# A nanobody against a PAS fold-3 domain, side chain by side chain

The target is a PAS fold-3 domain-containing protein from Rhizobiaceae: MDDPALSGRETMKTDDALALLAAFVGRNDCPACSPVIEVLCSLPLSGVWKSELASGLLFWSPAVFDIYGFEQAEGPINFSRGMGSYHPEDREPLFEVIDRATRDRHGFSFNLRIKPGHATDDDDGWIFIRTEARFHVNEQGLDEIYGSVGISGSDERFIRTA

The starting binder is a nanobody: QVQLVESGGGLVQAGDSLRLSCAASGRIYLINAMGWFRQAPGKERERVASIETIEGTTDYADSVKGRFTISRDNAKRTLYLQMNTLKPEDTAVYYCAAKDFEGRYYWGQGTQVTVSS

In silico complex, binder last:
């Protein structure tokens, strides 16, 4: 069953989310603490993030820390730390879509599994998350990917580009 | 997979400076740390300098502290080693290395540095 609470009501249009993420990407202070990001993060089950791929830095809004089960932190984390949360079977497909997005300069979306960082690992700690991502070259000429993430109600694994 | 290609080696005189470069490509977003290692003839490979992704924390071998500086340029995806006040004992093949989140190391082919007295 699709999420009928959303079918006649928009939580956020793609263009609106991109405008907020573009403002987030262009800032040079604590973007996860921005009032705009705080409003976006108050939307149901949504977090926003940005990654500078060449540096390996990953910036998370507060909701993303909650979704991944990490302690809240100021500033960036290792991109690779976030990748360590993913189910081993989901990692290579995820890396492949990031490679393609970077090479071909397009976005992607997926529904994949993570284990939150403080979950005890009885085999039942896996949850599905849904991500929508876009590719951008920032003002310094650096490749960035950015997007949203939320806990998914669907267990249907997928990855799609553009 | 991460590919590393060093450059900037050569023959110099004691007291000279030299800057090594390491171009990185591939899945560099999986890398937690990078560094320079060296191997002189008849000796084991030793760590020279390292730098971590987030904090930018650097670490140096005692033999090079104060003379060598590691840095990186994210826009160019390049790691540098600035080597000042070179000594004959710095003669070695210098290797760029990267370590990913699973602990795997990736190595370049190395670049020769020779310091004559």
């Amino acid at each position: 069953m699709d999420d009928p609470a959303l079918s006649g009501r928009e939580t956020m249009k793609t263009d609106d989310a991109l405008a907020l993420l573009a403002a987030f990407v262009g800032r040079n202070d604590c973007p996860a603490c921005s009032p705009v990001i705080e409003v976006l993060c108050s939307l149901p089950l949504s977090g926003v993030w940005k990654s500078e791929l060449a540096s390996g830095l990953l910036f998370w809004s507060p909701a993303v820390f909650d979704i991944y089960g990490f302690e809240q932190a100021e500033g960036p984390i290792n991109f690779s730390r976030g990748m360590g949360s993913y189910h081993p079977e989901d990692r290579e497909p995820l890396f492949e879509v990031i490679d393609r997005a970077t090479r071909d300069r397009h976005g992607f979306s997926f529904n994949l599994r993570i284990k939150p960082g403080h979950a005890t690992d009885d085999d039942d700690g896996w949850i599905f998350i849904r991500t929508e991502a876009r590719f951008h070259v920032n003002e310094q000429g650096l490749d960035e990917i950015y997007g949203s993430v939320g806990i998914s109600g669907s267990d249907e694994r997928f990855i799609r580009t553009a | 997979q991460v590919q590393l290609v060093e450059s900037g080696g050569g023959l110099v005189q004691a007291g000279d400076s030299l800057r090594l470069s390491c171009a990185a490509s591939g899945r560099i977003y999986l890398i937690n740390a990078m560094g320079w290692f060296r191997q002189a003839p008849g000796k084991e490979r030793e760590r020279v300098a390292s730098i971590e992704t987030i904090e930018g924390t650097t670490d140096y071998a005692d033999s090079v502290k104060g003379r060598f500086t590691i840095s990186r340029d994210n826009a160019k995806r390049t790691l540098y080693l600035q080597m000042n006040t070179l000594k004959p004992e710095d003669t070695a093949v210098y290797y760029c290395a990267a370590k990913d989140f699973e602990g795997r190391y990736y190595w370049g082919q190395g670049t020769q540095v020779t310091v004559s007295s």

The site includes the target's stretch from Leu53 to Leu57, a loop from Pro76 to Asn78, and a helical face where the hydrophobic Phe79, Met83, Phe95 and Ile98 lie alongside the charged Arg91, Glu92 and Asp99. Nanobody residues are numbered sequentially along the chain.

Every structure and change in binding here is computed, and none is measured. Each mutant is built from, and compared with, the best design so far, called the incumbent.

## CDR2 and the target's loop

Problem: Is leucine in place of Ile54, in the binder's CDR2, worth having?

Solution: Probably, yes. A gain in binding is predicted. Isoleucine touches the target's Leu57, Ile77 and Asn78, whereas leucine rests on Pro76 and Ile77 and makes a backbone hydrogen bond to Asn78. The two are equally large, so leucine's more distant branch point may simply fit this loop better. This mutant becomes the incumbent.

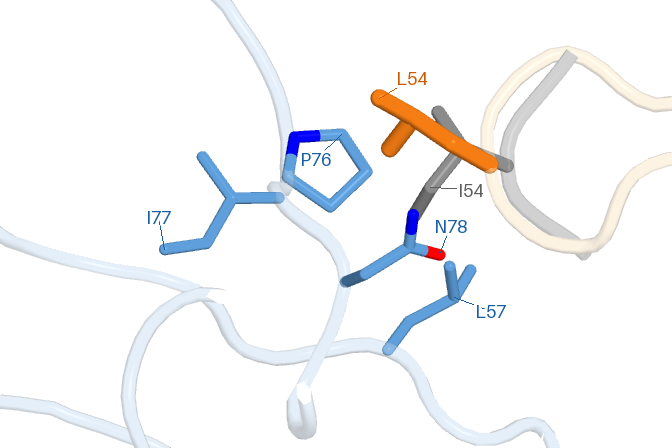
Leucine in place of Ile54 beside Leu57, Pro76, Ile77 and Asn78, with the old side chain gray, the new one orange and target residues blue. Throughout, dashed lines are the polar contacts of just the one model drawn; only those that persist from model to model count as bonds in the text.

## CDR1 and the helical face

Problem: Do leucine in place of Ile28 and glutamate in place of Leu30, both in CDR1, reduce the binder's predicted affinity?

Solution: Yes, predicted affinity drops sharply. In the incumbent, Ile28 touches the target's Ala54 and Leu30 lies against its Phe95, but the mutant has no reliable bound structure. Putting a charge against an aromatic face could be costly, though either substitution may be responsible.

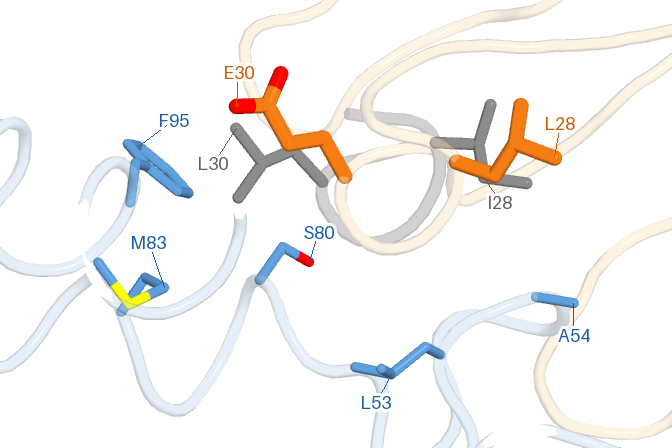
Leucine in place of Ile28 and glutamate in place of Leu30, with target Ala54, Met83 and Phe95.

Problem: With phenylalanine in place of Leu30 and arginine in place of CDR3's Phe101, would the binder be expected to hold more weakly or more strongly?

Solution: More weakly, the prediction says. Phe30 keeps the target's Phe95 and also reaches Phe79, Ser80 and Met83. Arg101, however, gives up the old ring's contacts with Gly84, Arg91 and Phe95, keeping Ser80 and landing beside the like-charged Arg81. The binder's Glu102 also loses its salt bridge to Arg91. These losses plausibly outweigh the added packing.

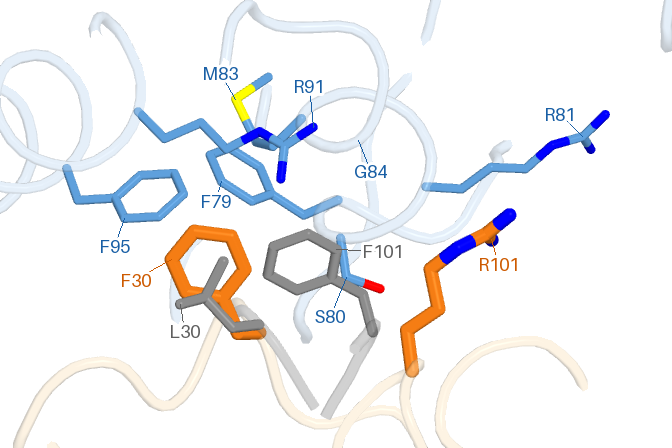
Phenylalanine in place of Leu30 and arginine in place of Phe101, with target Phe79, Arg81, Arg91 and Phe95.

Problem: How about arginine in place of the binder's Ile28, with threonine in place of Leu30?

Solution: Probably not worthwhile, as binding is predicted to fall steeply. The hydrophobic side chains against the target's Ala54 and Phe95 become charged and polar respectively, which may suit those surfaces poorly. The mutant's placement is too uncertain to show new contacts.

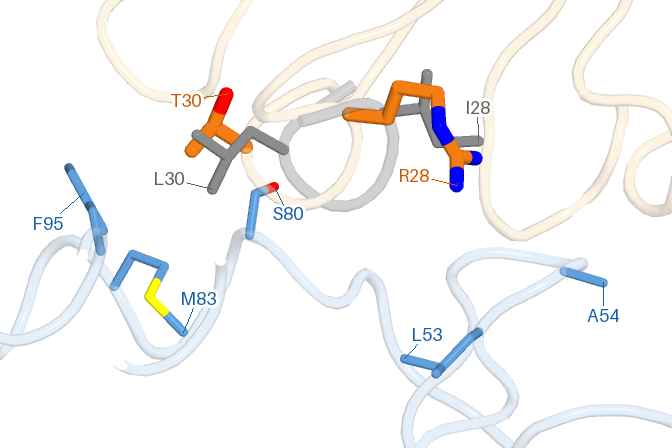
Arginine in place of Ile28 and threonine in place of Leu30, with target Ala54, Met83 and Phe95.

Problem: Does arginine in place of CDR1's Tyr29 lower the computed affinity?

Solution: Yes, the predicted loss is large. Tyrosine nestles among the target's Leu53, Phe79 and Ile98 and hydrogen-bonds to Asp99. Arginine might in principle pair with that aspartate, but no dependable complex emerges. A flexible, charged chain is probably a poor replacement for a ring in this hydrophobic pocket.

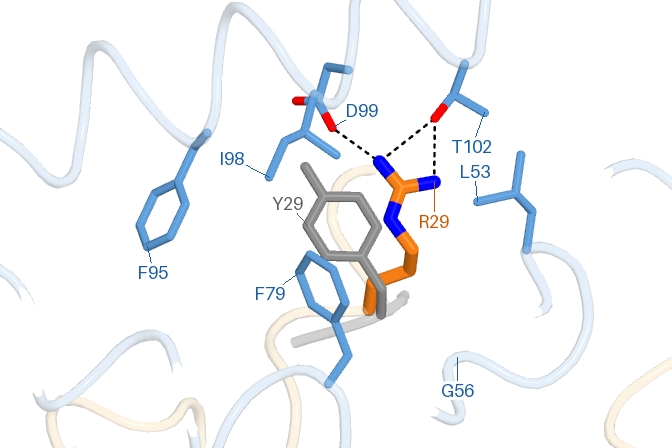
Arginine in place of Tyr29, with target Leu53, Phe79, Ile98 and Asp99.

Problem: Would glycine in place of Leu30, with serine in place of CDR2's Thr53, weaken or strengthen predicted binding?

Solution: Weaken it greatly, most likely. Glycine removes the side chain that meets the target's Phe95, and serine trims a methyl group from the residue touching its Gly56. Lost packing and a floppier CDR1 are plausible causes, but there is no trustworthy arrangement to inspect.

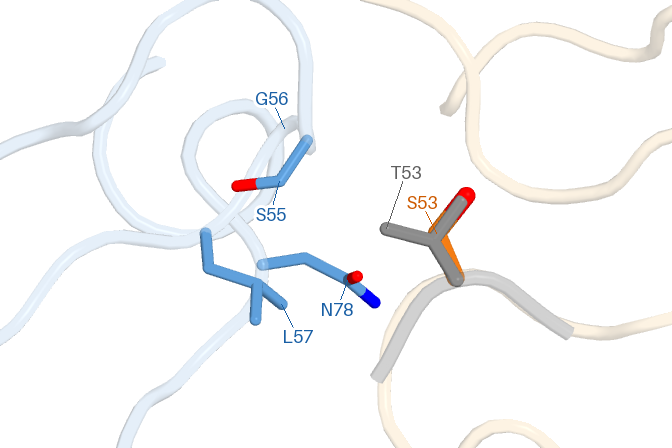
Serine in place of Thr53, overlaid on the earlier design's pose, with target Ser55, Gly56, Leu57 and Asn78.

## Around the target's Phe79 and Ser80

Problem: Is it worth putting aspartate in place of CDR1's Asn32 and leucine in place of CDR3's Lys99?

Solution: Probably so, since predicted binding improves. Asp32 keeps asparagine's hydrogen bond to the target's Ser80, and neither lysine nor leucine at binder position 99 steadily touches the target. A charged acceptor may strengthen that bond, but the contacts alone do not explain the gain. Both substitutions join the incumbent.

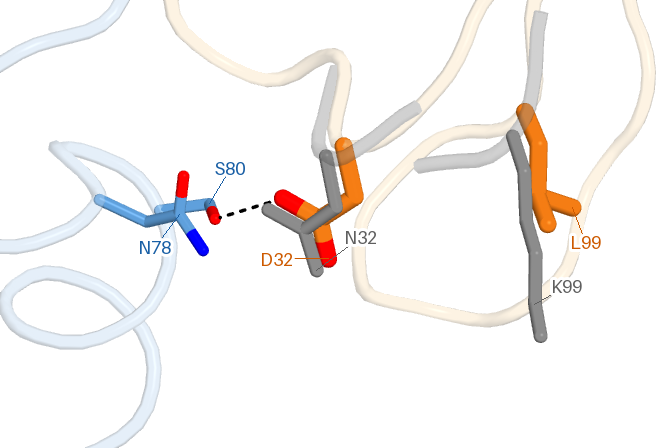
Aspartate in place of Asn32 and leucine in place of Lys99, with target Asn78 and Ser80.

Problem: Do phenylalanine in place of the binder's Tyr29 and methionine in place of its Leu54 cost any modelled affinity?

Solution: Yes, a great deal is predicted to go. Phe29 still meets the target's Phe79 and Ile98 and picks up Phe95, but loses Leu53 and, lacking a hydroxyl, the bond to Asp99. Met54 holds Ile77 and makes a backbone hydrogen bond to Asn78, yet leaves Pro76. Both positions shift, so neither can be singled out.

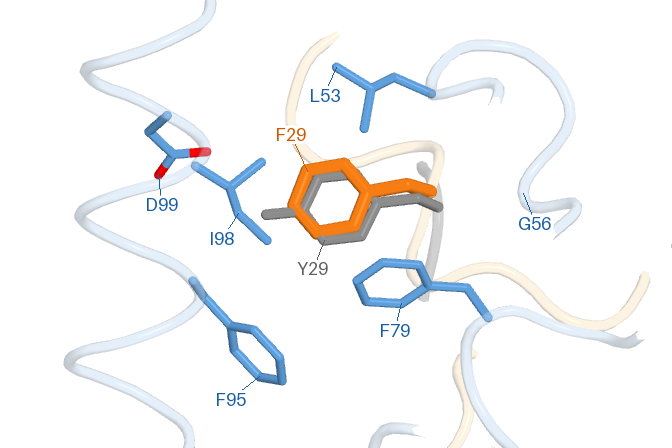
Phenylalanine in place of Tyr29, with target Leu53, Phe79, Phe95, Ile98 and Asp99.

Problem: Would a binder with leucine in place of Asp32 and tyrosine in place of Leu54 be expected to be weaker or stronger?

Solution: Much weaker, by prediction. Leu32 touches the target's Ser80 but cannot replace aspartate's hydrogen bond. Tyr54 adds Leu57 and Asn78 to its packing and hydrogen-bonds to the backbone of Pro76. Elsewhere in the binder, Leu30 gains a backbone hydrogen bond to Ser80 and Thr53 leaves Gly56. The extra contacts apparently fail to offset a lost polar partner or an awkward fit.

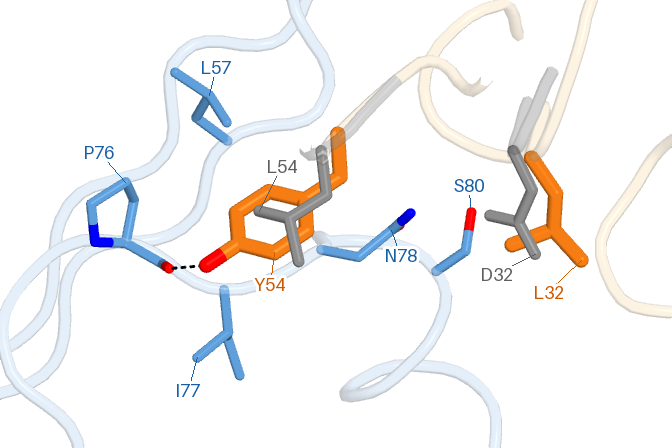
Leucine in place of Asp32 and tyrosine in place of Leu54, with target Leu57, Pro76, Ile77, Asn78 and Ser80.

## The charged edge and the loop

Problem: Do methionine in place of CDR1's Arg27 and tryptophan in place of CDR3's Glu102 pay off?

Solution: Probably not, with a large fall in binding predicted. Arg27 forms salt bridges with the target's Glu92 and Asp99, and Glu102 with its Arg91. Met27 merely rests against Asp99, while Trp102 lies on Phe95. The binder's Ile28 also leaves Ala54, and Tyr29 loses its bond to Asp99. Hydrophobic bulk seems a poor trade for matched charges here.

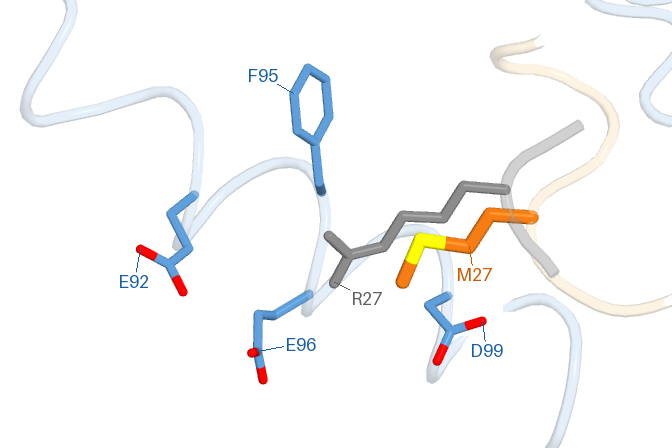
Methionine in place of Arg27, with target Glu92, Phe95, Glu96 and Asp99.

Problem: Does computed affinity decline with asparagine in place of the binder's Arg27 and threonine in place of its Leu54?

Solution: Yes, it is expected to plunge, and the mutant finds no convincing position on the target. Neutral asparagine cannot make salt bridges with Glu92 and Asp99, and threonine offers less hydrophobic surface to Pro76 and Ile77. Either could matter.

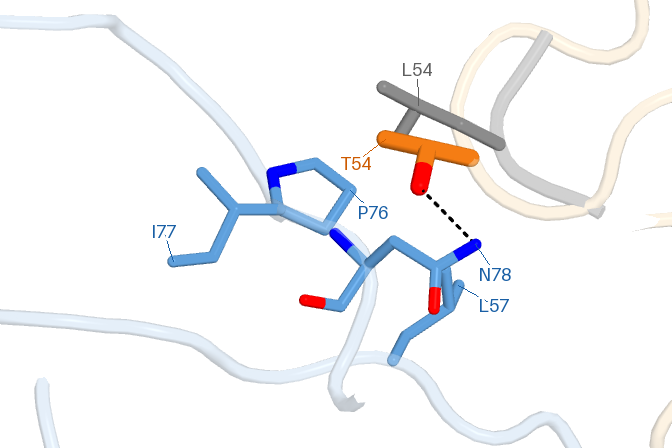
Threonine in place of Leu54, with target Leu57, Pro76, Ile77 and Asn78.

Problem: Would asparagine in place of Asp32 and isoleucine in place of Leu54 be predicted to give a weaker binder or a stronger one?

Solution: A far weaker one, most likely. Both restore starting residues. Asn32 still hydrogen-bonds to the target's Ser80, while Ile54 touches Ile77 and Asn78 but misses Pro76. This agrees with the earlier preference for leucine, although the lost charge may contribute too.

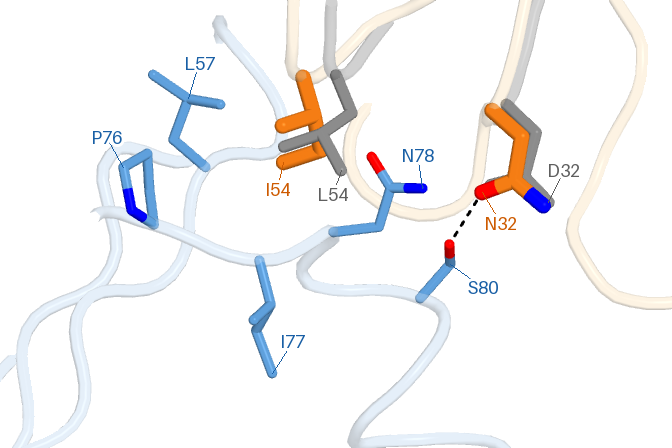
Asparagine in place of Asp32 and isoleucine in place of Leu54, with target Pro76, Ile77, Asn78 and Ser80.

## The CDR flanks and the Phe79 pocket

Problem: Is there value in aspartate in place of CDR2's Glu52, with alanine in place of CDR3's Asp100?

Solution: Probably, yes, as binding is predicted to rise. Neither position steadily contacts the target, before or after, but other binder residues adjust. Leu30 trades the target's Met83 for Phe79, Thr53 gains Leu57, and Phe101 gains Met83, while Tyr29 loses its hydrogen bond to Asp99. The shorter side chains may let the loops settle better. The pair is carried forward as the new incumbent.

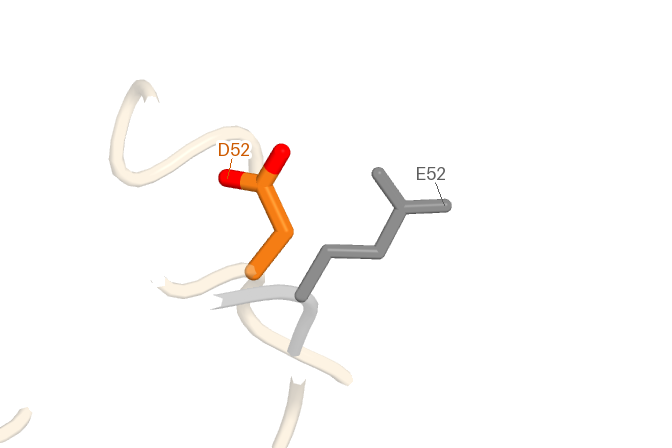
Aspartate in place of Glu52, with no target residue near enough to draw.

Problem: Do glutamate in place of the binder's Tyr29 and asparagine in place of its Leu54 diminish the expected affinity?

Solution: Yes, severely in the prediction, leaving no credible bound structure. Tyr29 covers the target's Leu53, Phe79 and Ile98, and Leu54 covers Pro76 and Ile77. Polar replacements probably suit neither patch, and glutamate may also be repelled by the target's Asp99.

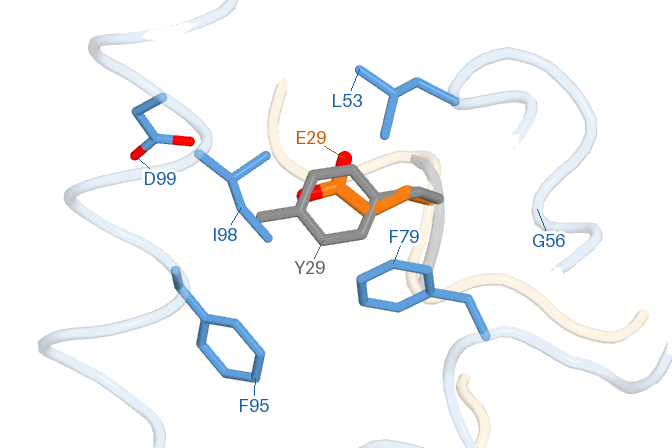
Glutamate in place of Tyr29, overlaid on the earlier design's pose, with target Leu53, Phe79, Ile98 and Asp99.

Problem: With valine in place of the binder's Tyr29, is predicted binding weaker or stronger than the incumbent's?

Solution: It is predicted to be weaker. Valine keeps the target's Leu53 and Phe79 but no longer reaches Ile98. The pocket seems to need size as well as hydrophobic character.

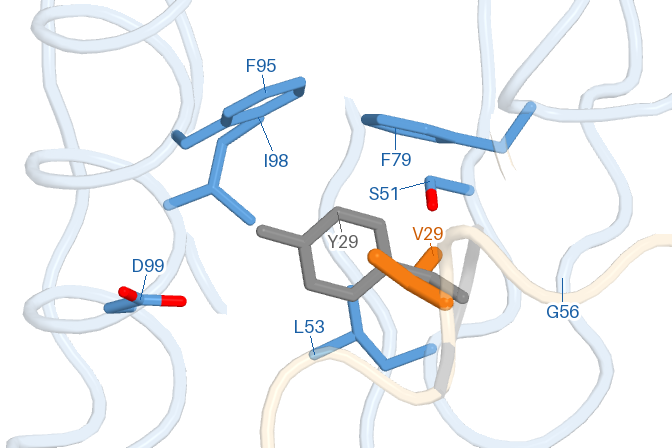
Valine in place of Tyr29, with target Leu53, Phe79 and Ile98.

## The whole interface

The best design carries Asp32, Asp52, Leu54, Leu99 and Ala100. It has a confidently modelled interface and is predicted to bind far better than the starting nanobody.

Its sequence is: QVQLVESGGGLVQAGDSLRLSCAASGRIYLIDAMGWFRQAPGKERERVASIDTLEGTTDYADSVKGRFTISRDNAKRTLYLQMNTLKPEDTAVYYCAALAFEGRYYWGQGTQVTVSS

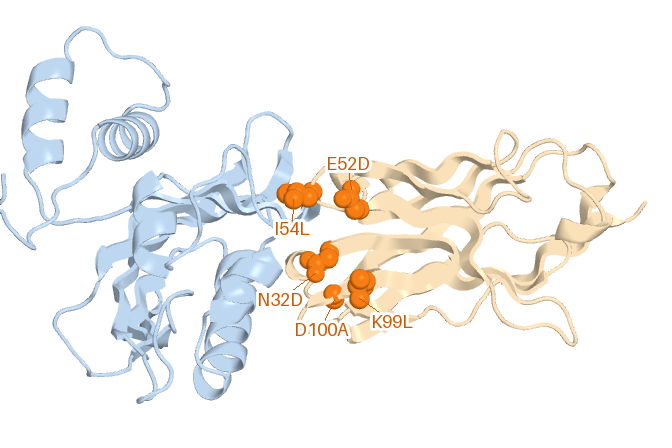
The final complex, with the target pale blue, the binder pale orange and side chains that differ from the start as orange spheres.

The predictions favor a hydrophobic center. On the binder, that means tyrosine at 29 for the target's Leu53, Phe79 and Ile98, leucine at 30 for Phe79 and Phe95, and phenylalanine at 101 for the patch around Met83 and Phe95. Leucine at 54 suits the target's Pro76 and Ile77. The preferences at 29 and 54 are the firmest, since only those positions are also changed alone.

Around that center, the predictions favor polar partners: the binder's Arg27 for the target's Glu92 and Asp99, Glu102 for Arg91, and Asp32 for Ser80. Shorter side chains at binder positions 52 and 100, and leucine at 99, come with predicted gains despite making no steady contact. The predictions argue against charging or shrinking the hydrophobic anchors, placing a positive charge beside the target's Arg81, and trading salt bridges for bulk.